# Side-chain changes in a minibinder against adenosylcobinamide kinase

The target was adenosylcobinamide kinase from Veillonellaceae, possibly a single domain of it.

Target sequence: MEKRLILVTGGARSGKSDFAERLLALCDGTKGYIATAVNDDAEMGRRIKRHQERRPQSWRTFEVPQRLAERLPQILTAVDAALIDCLTVYLSNWLFFHRSLPEDMAAERALAEVDSLLAAAAASGKTVIFVTNEVGGGIVPMEKLSRFYRDLSGLMNQRVAAAADAVYLSVAGITLEIKSRQVLLPEAER

Starting binder: MKKFSESDIEQIKKNGMILPLSGDVDDPDAEFALVFRDEDGDFQSFVIYGKKAFEDLLKELESR

Computed backbone of the complex, before any changes:
Amino acid sequence: MEKRLILVTGGARSGKSDFAERLLALCDGTKGYIATAVNDDAEMGRRIKRHQERRPQSWRTFEVPQRLAERLPQILTAVDAALIDCLTVYLSNWLFFHRSLPEDMAAERALAEVDSLLAAAAASGKTVIFVTNEVGGGIVPMEKLSRFYRDLSGLMNQRVAAAADAVYLSVAGITLEIKSRQVLLPEAER
Amino acid sequence: MKKFSESDIEQIKKNGMILPLSGDVDDPDAEFALVFRDEDGDFQSFVIYGKKAFEDLLKELESR
């Protein structure tokens, strides 16, 4: 039984991207890398670019900042496994284009797109690796949507984790599969 | 650290969003998403690495 839907998550500088790329590299066949950022200027905020971000030339690269659920089926016909890096940035793109919506409607529609994306990935029968960040606490001073975005990102991560066959958590360069160790509590009698 | 053009600063002020991406916002290693539409109408997205870089951006927005 093959792991088809995989979530890789973690915080800043956790090693999650390196792990996800190494996991994709171990898949058979043609690999697809799906970038959700339009402009990844590594000089902003100074971060050492890993040479792995200059992906192997054999990997197909797709830039998909919008309409990912719509485009994923076509992409998956062209590759045998894919890495989506990352859904947390994708959600920020999504909110930018839907920021006029009331928050309850925005949340409903954003999660509906996540559900559609998961369904498209599952229907392909191919390995799809999703990368997410753990969005931290606090308020970005200029942005009233910080709390909403953090909460919505948490809900998105739960949807992806529920659908995934495996969930990898990266902390300080150490990665553990955590879904197999999930504690399931019995439902309390009402 | 990339310096934004005056037109980019104007557009970020006009239509930009900065969202917490990773880590607590007061964490020195926090990461932020910056998204905006530039003067040509093209969608732009950046990851801001670190609280220092975020604070530097805020200063540029205030000074321009």

All structures and binding outcomes here were predicted by computation, with no measurements behind them.

## 1. Phenylalanine 46 to methionine

Changing the binder's phenylalanine 46 to methionine was flagged as a possible affinity gain. On the third strand, Phe46 had rested against the target's Asn39, Asp41 and Met44. Met46 only grazed the target's Ala37 and Val38, and the binder's Met17 lost its contact with the target's Arg99. A flexible side chain may have suited this partly polar region better than a rigid ring, though the contacts alone did not explain the gain. This variant became the running best.

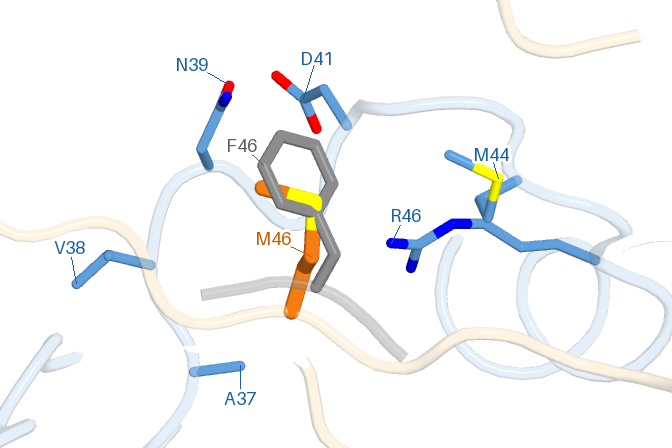
Phenylalanine 46 to methionine, with the old side chain gray, the new one orange, and target residues including Ala37, Val38, Asn39, Asp41 and Met44 blue. The close-ups each come from a single predicted structure, whose polar contacts are dashed; only those that persist from model to model count as bonds in the text.

## 2. Asparagine 15 to glutamine

For asparagine 15 to glutamine, the predicted binding outlook was negative. Asn15, in the binder's first helix, had been linked to the target's Arg99 by a backbone hydrogen bond. Gln15 merely brushed Arg99 and neighboring Phe96. The longer side chain may have disturbed the local geometry, and new packing of the binder's Arg37 against the target's Phe96 did not compensate. Asn15 stayed.

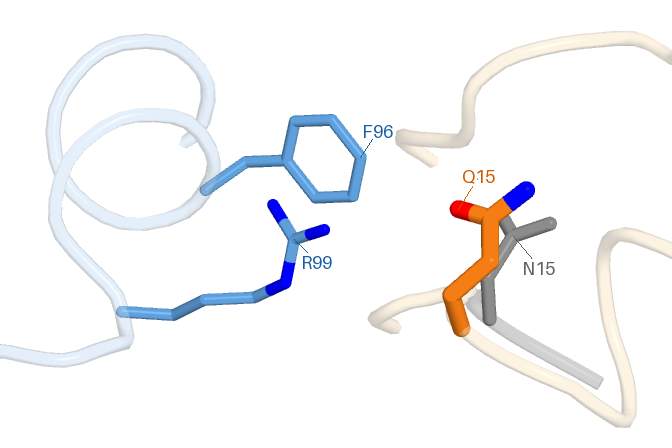
Asparagine 15 to glutamine, beside the target's Phe96 and Arg99.

## 3. Leucine 19 to methionine, serine 45 to glutamate

Leucine 19 to methionine with serine 45 to glutamate was classed as strongly affinity-reducing in the prediction, and no reliable complex emerged. Leu19, on the binder's first strand, had nestled against the target's Ser92, Leu145 and Tyr149. On the third strand, Ser45 had touched the target's Ala37, paired backbones with Val38 and hydrogen-bonded to Asn93. A long, charged glutamate could have crowded that spot, or methionine could have fitted the leucine site poorly. Neither change was kept.

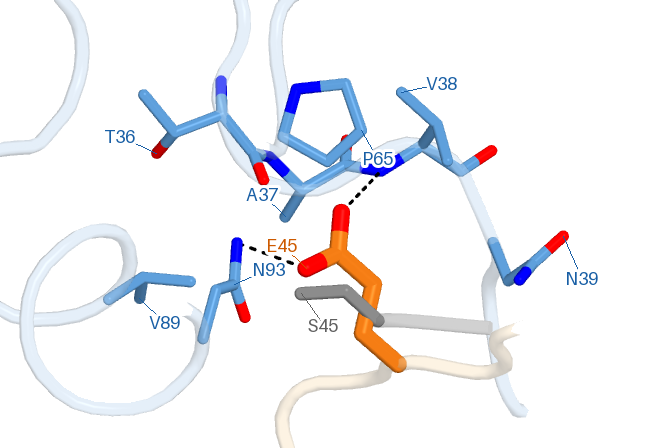
Serine 45 to glutamate, near the target's Ala37, Val38 and Asn93.

## 4. Serine 22 to lysine, phenylalanine 43 to lysine

Serine 22 to lysine plus phenylalanine 43 to lysine drew a flag for a large predicted affinity loss. The binder's loop residue Ser22 had sat against the target's Ala12 and Asn133, while its third-strand Phe43 lay among the target's Pro65, Asn93, Phe96 and Phe97. The variant could not be placed with confidence. Swapping a ring for a charge in that aromatic patch was a plausible cause, as was lengthening the loop residue. Both changes were dropped.

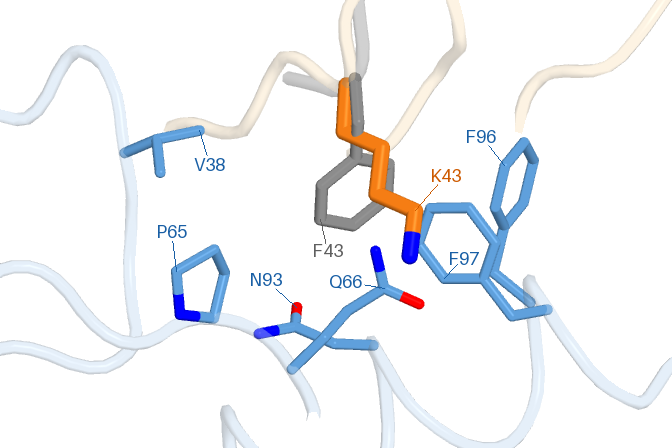
Phenylalanine 43 to lysine, overlaid on the earlier pose near the target's Pro65, Asn93, Phe96 and Phe97.

## 5. Valine 35 to tryptophan

The computed binding outlook for valine 35 to tryptophan was strongly negative. Val35, on the binder's second strand, had fitted against the target's Asn93 and Phe96. With tryptophan there, no dependable binding arrangement was found. The likely reason was size, since a bulky indole needs far more room than valine. Val35 stayed.

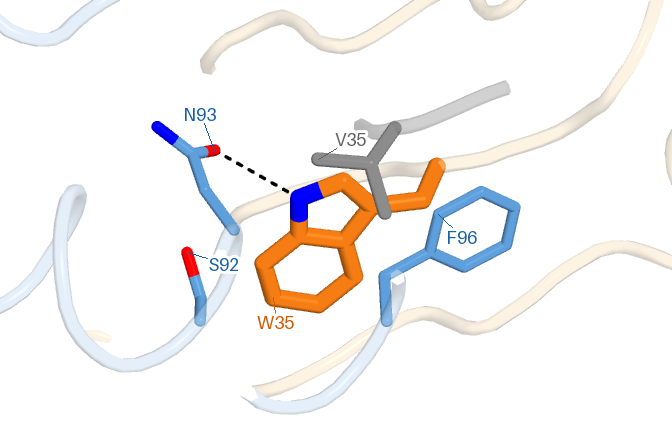
Valine 35 to tryptophan, facing the target's Ser92, Asn93 and Phe96.

## 6. Lysine 2 to arginine

Lysine 2 to arginine was classed as roughly affinity-neutral in the prediction. Near the binder's N-terminus, Lys2 had only skimmed the target's Met44, and Arg2 was similarly loose beside the target's Asp41 and Glu43. Exchanging one positive side chain for another at the rim apparently mattered little. The running best was unchanged.

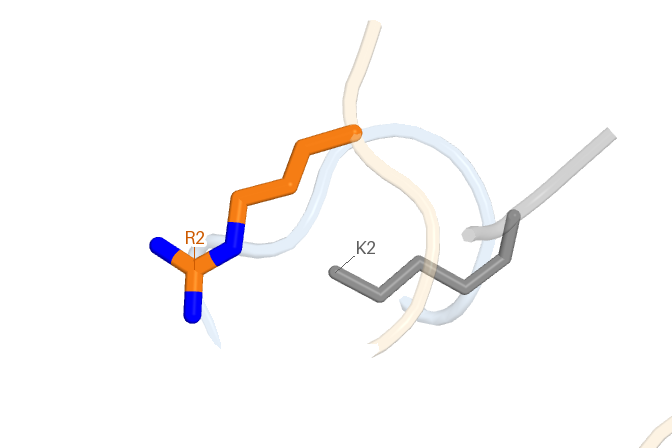
Lysine 2 to arginine, with the old binder overlaid on the new pose and no target residue close enough to draw.

## 7. Arginine 37 to lysine, glutamine 44 to histidine, tyrosine 49 to lysine

Arginine 37 to lysine, glutamine 44 to histidine and tyrosine 49 to lysine were together flagged as a possible affinity gain. On the binder's second strand, Lys37 settled against the target's Phe96 and Phe97, which Arg37 had only grazed. Lysine's methylene chain can make a good partner for aromatic rings. On the third strand, His44 leaned on the target's Asn39, where Gln44 had just brushed Val38. Lys49 gave up tyrosine's packing on the target's Arg46 for a faint contact with Glu43.

The binder's Met17 also regained the target's Arg99, and its Val35 reached the target's Ser92. No single change could be credited, and all three entered the running best.

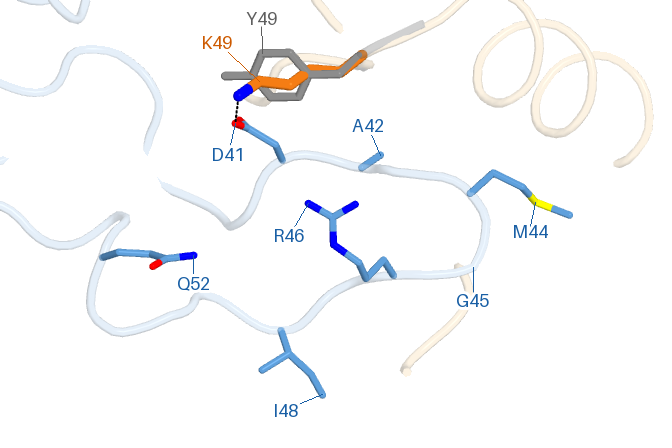
Tyrosine 49 to lysine, near the target's Asp41, Met44 and Arg46.

## 8. Lysine 2 to threonine, serine 45 to tyrosine

With lysine 2 to threonine and serine 45 to tyrosine, the predicted outlook for binding was strongly negative. Binder position 2 had no lasting contact either way. The binder docked differently, with Tyr45 against the target's Glu43, Met44 and Phe96 and hydrogen-bonded to the backbone of Glu43 and Met44. Serine's links to the target's Ala37, Val38 and Asn93 were gone. As with glutamate, this suggested little room at binder position 45, although neither replacement was tested alone. The variant was discarded.

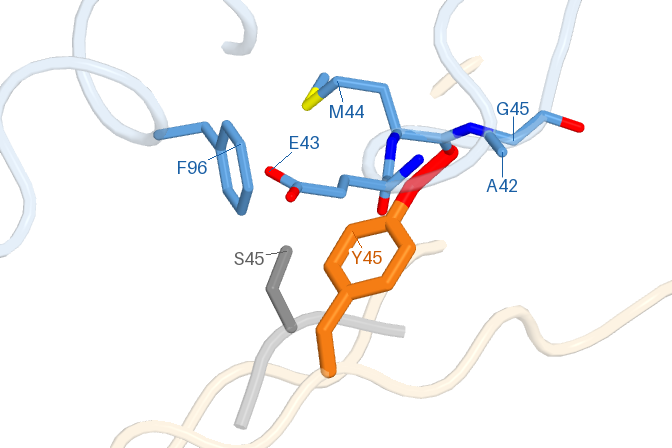
Serine 45 to tyrosine, with the old binder overlaid on the new pose near the target's Glu43, Met44 and Phe96.

## 9. Glutamate 31 to aspartate

Glutamate 31 to aspartate was classed as sharply reducing predicted affinity. Glu31, on the binder's second strand, had lain against the target's Ala12. The binder now adopted another pose, leaving Asp31 in weak contact with the target's Met44 and Arg47. Because the charge was conserved, glutamate's extra reach or its better tolerance of strand geometry may have been what mattered. Glu31 stayed.

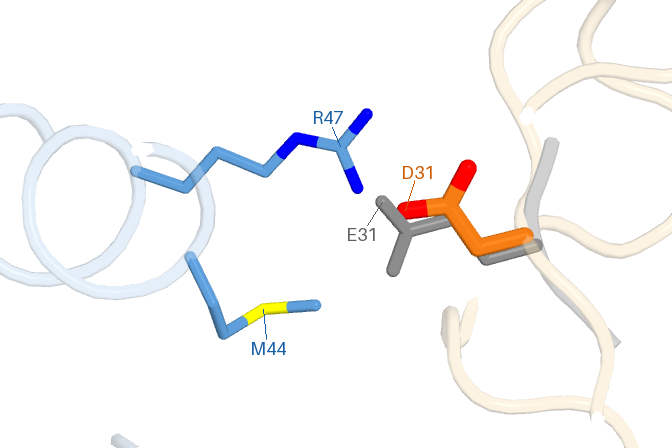
Glutamate 31 to aspartate, with the old binder overlaid on the new pose near the target's Met44 and Arg47.

## 10. Glycine 16 to proline, isoleucine 18 to leucine, lysine 52 to arginine

Glycine 16 to proline, isoleucine 18 to leucine and lysine 52 to arginine raised a flag for a large computed affinity loss, with no trustworthy pose. The binder's Gly16 and second-helix Lys52 had made no consistent contact, and its Ile18 had only brushed the target's Ser146, so lost contacts explained little. Proline's restricted backbone might have distorted the loop leading into the first strand. None of the changes was kept.

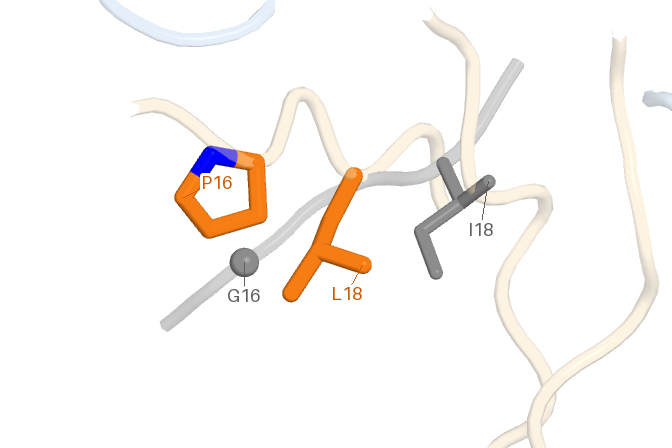
Isoleucine 18 to leucine and glycine 16 to proline, with no target residue close enough to draw.

## 11. Methionine 17 to phenylalanine, isoleucine 18 to arginine, histidine 44 to arginine

The modelled binding outlook for methionine 17 to phenylalanine, isoleucine 18 to arginine and histidine 44 to arginine was negative. On the binder's first strand, Phe17 kept methionine's target partners, Leu95, Phe96, Arg99 and Leu145, and Arg18 skimmed the target's Ser146 as isoleucine had. Arg44 lost histidine's contact with the target's Asn39.

Elsewhere, the binder's Pro20 and Lys37 came away from the target's Tyr149 and Phe97, respectively, while its Lys2 picked up the target's Glu43. Looser packing on those aromatic residues may have contributed to the decline. The running best stood.

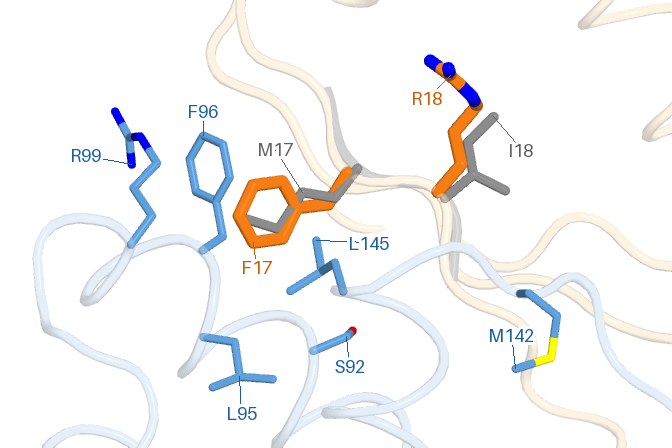
Methionine 17 to phenylalanine and isoleucine 18 to arginine, near the target's Leu95, Phe96, Arg99 and Leu145.

## 12. Serine 22 to leucine, lysine 49 to aspartate, lysine 52 to tyrosine

Serine 22 to leucine, lysine 49 to aspartate and lysine 52 to tyrosine were classed as strongly affinity-reducing, and the prediction gave no convincing complex. The binder's Ser22 had tucked against the target's Gly11 and Ala12, hydrogen-bonding to the Ala12 backbone. Leucine is larger and has no hydroxyl, so it may have fitted badly. The binder's Lys49 had grazed the target's Glu43, which aspartate could repel, while its Lys52 had no regular partner. All three changes were dropped.

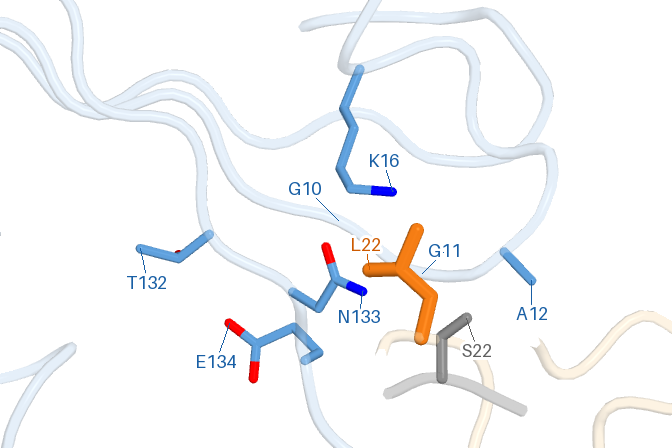
Serine 22 to leucine, overlaid on the earlier pose near the target's Gly11, Ala12 and Asn133.

## 13. Lysine 2 to leucine, leucine 19 to alanine

Lysine 2 to leucine with leucine 19 to alanine was flagged for a large predicted affinity loss. The binder's Ala19 still met the target's Tyr149 but no longer reached Ser92 or Leu145, probably leaving a gap in the hydrophobic packing. The binder's Met17 also lost the target's Arg99.

New contacts did not make up for this. The binder's Leu2 and Ile18 met the target's Met44 and Met142, respectively, and its Gly23 paired backbones with the target's Glu134. The variant was not carried forward.

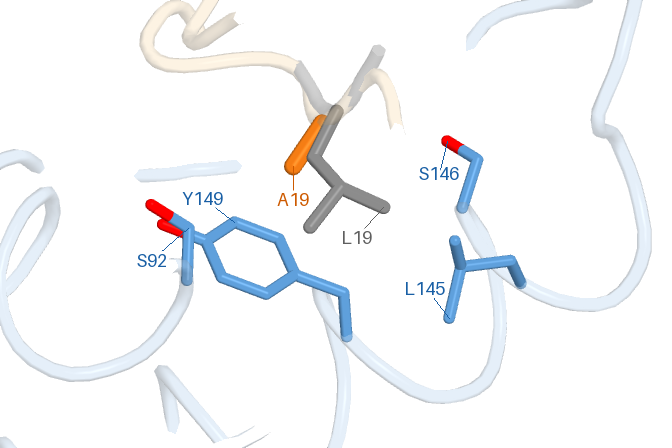
Leucine 19 to alanine, facing the target's Ser92, Leu145 and Tyr149.

## 14. Phenylalanine 54 to tryptophan

For phenylalanine 54 to tryptophan, the computed outlook for binding was negative. In this comparison, neither residue in the binder's second helix held a stable target contact, so the interface offered no clear explanation. The larger ring may have disturbed the binder's own packing. Phe54 stayed.

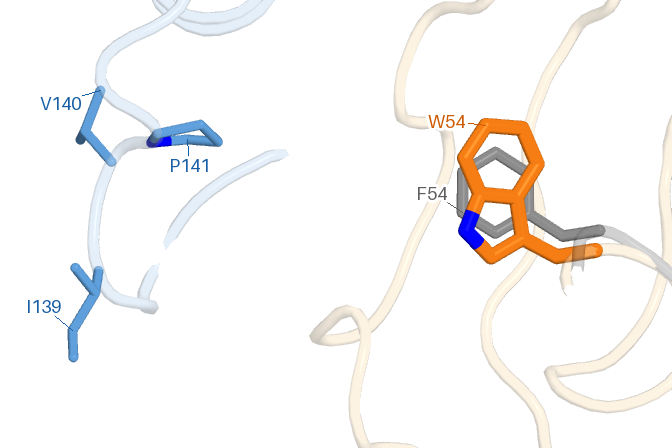
Phenylalanine 54 to tryptophan, near the target's Ile139, Val140 and Pro141.

## 15. Proline 20 to serine, valine 25 to leucine, valine 47 to leucine

Proline 20 to serine, valine 25 to leucine and valine 47 to leucine were classed as greatly reducing predicted affinity, with no reliable pose. The binder's first-strand Pro20 had rested on the target's Ser146 and Tyr149. Its Val25 and Val47 had only lightly touched the target's Ile139 and Val89, respectively. Losing proline's rigidity and nonpolar ring was a reasonable suspect, but the leucines could not be ruled out. The running best was retained.

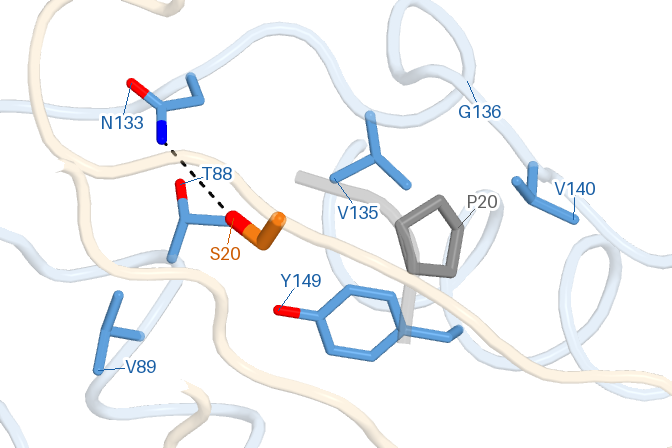
Proline 20 to serine, near the target's Val135, Val140 and Tyr149.

## 16. Glycine 23 to alanine, lysine 49 to arginine

Glycine 23 to alanine with lysine 49 to arginine was flagged as a possible affinity gain. The binder's loop residue Gly23 had lacked a steady partner, whereas Ala23 packed against the target's Glu134 and formed a backbone hydrogen bond with it. The binder's Arg49 lost lysine's faint contact with the target's Glu43.

The binder's Ser22 now paired backbones with the target's Gly136, and its Val25 and Leu58 met the target's Val140 and Pro141, respectively. Alanine may have steadied the loop by limiting its flexibility, though it was not tested alone. Both changes joined the running best.

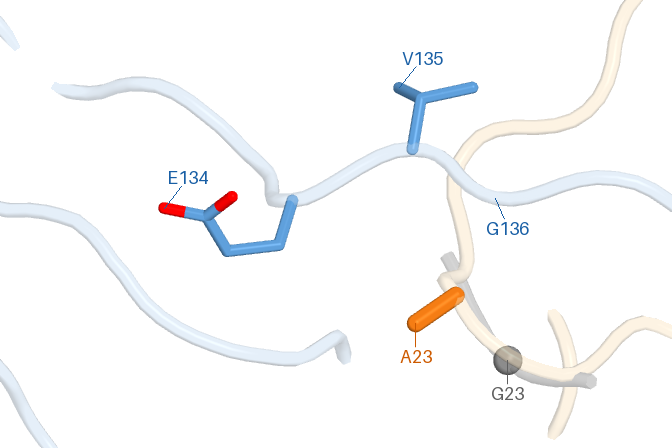
Glycine 23 to alanine, beside the target's Glu134, Val135 and Gly136.

## 17. Phenylalanine 32 to alanine, phenylalanine 36 to glutamine

The predicted binding outlook for phenylalanine 32 to alanine with phenylalanine 36 to glutamine was strongly negative. On the binder's second strand, Phe32 had covered the target's Val140, a contact alanine did not maintain. Binder position 36 only grazed the target's Phe96, before and after. Besides costing a hydrophobic contact, removing both rings may have weakened the binder's core. Neither change was kept.

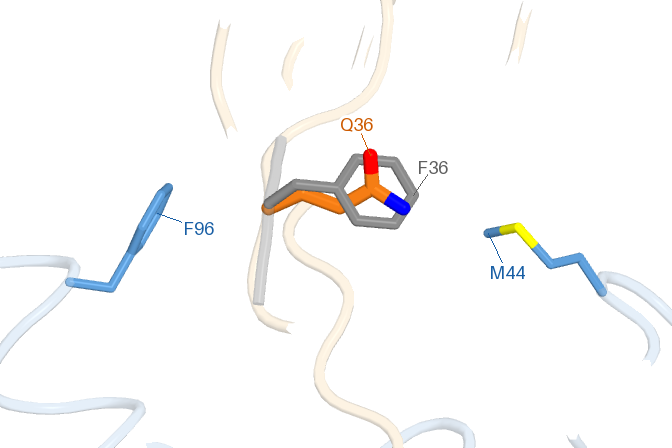
Phenylalanine 36 to glutamine, near the target's Met44 and Phe96.

## 18. Glutamate 31 to leucine, arginine 49 to threonine

Glutamate 31 to leucine with arginine 49 to threonine was classed as strongly affinity-reducing in the prediction, and the binder could not be confidently placed. Its Glu31 had lain against the target's Ala12, while its Arg49 had no persistent contact. Together with the aspartate result, this suggested that binder position 31 needed glutamate's combination of length and polarity, although threonine may have contributed. The variant was discarded.

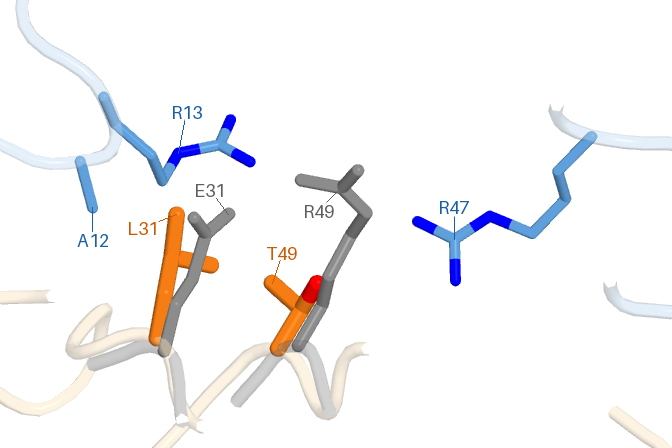
Glutamate 31 to leucine and arginine 49 to threonine, overlaid on the earlier pose near the target's Ala12, Arg13 and Arg47.

## What the predictions favored for this target

The best design overall was variant 16, which carried Ala23, Lys37, His44, Met46 and Arg49. It was predicted to bind far better than the starting design, with a confidently modelled interface.

Final binder: MKKFSESDIEQIKKNGMILPLSADVDDPDAEFALVFKDEDGDFHSMVIRGKKAFEDLLKELESR

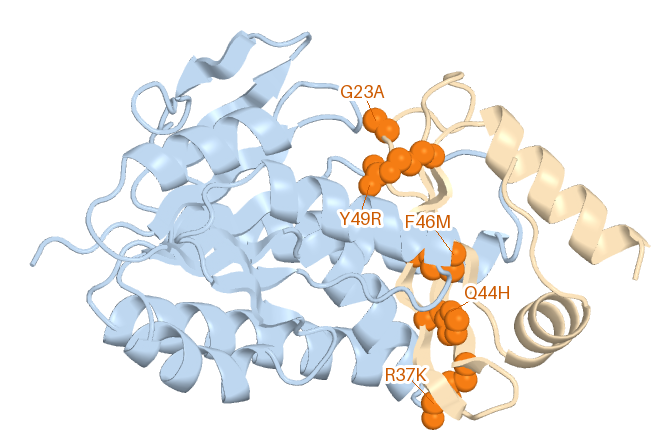
The final complex, with the target pale blue, the binder pale orange and the side chains that differ from the start shown as orange spheres.

The predictions favored well-fitted nonpolar packing on the target's helices. The binder's Met17, Leu19 and Pro20 covered the surface around the target's Leu95, Leu145 and Tyr149, and its Leu21 met the target's Thr88 and Val89. Around the target's Phe96, the preferred binder residues were a compact Val35, an aromatic Phe43 and a long-chained Lys37.

Along the target's loops, the models favored small binder residues that allowed backbone pairing: Ser22 with the target's Gly136, Ala23 with Glu134, and Ser45 with Val38. The binder's Val25, Phe32, Phe54 and Leu58 supplied nonpolar cover for the target's Val140 and Pro141. Its Glu31 lay against the target's Ala12, and its Asp29 formed a salt bridge with the target's Arg13.

The clearest things to avoid were tryptophan at binder position 35 and aspartate at 31, with smaller predicted losses for glutamine at 15 and tryptophan at 54. Combined changes also argued, less directly, against enlarging Ser22 or Ser45, trimming Leu19 or Phe32, replacing Pro20, or putting a charge in place of Phe43.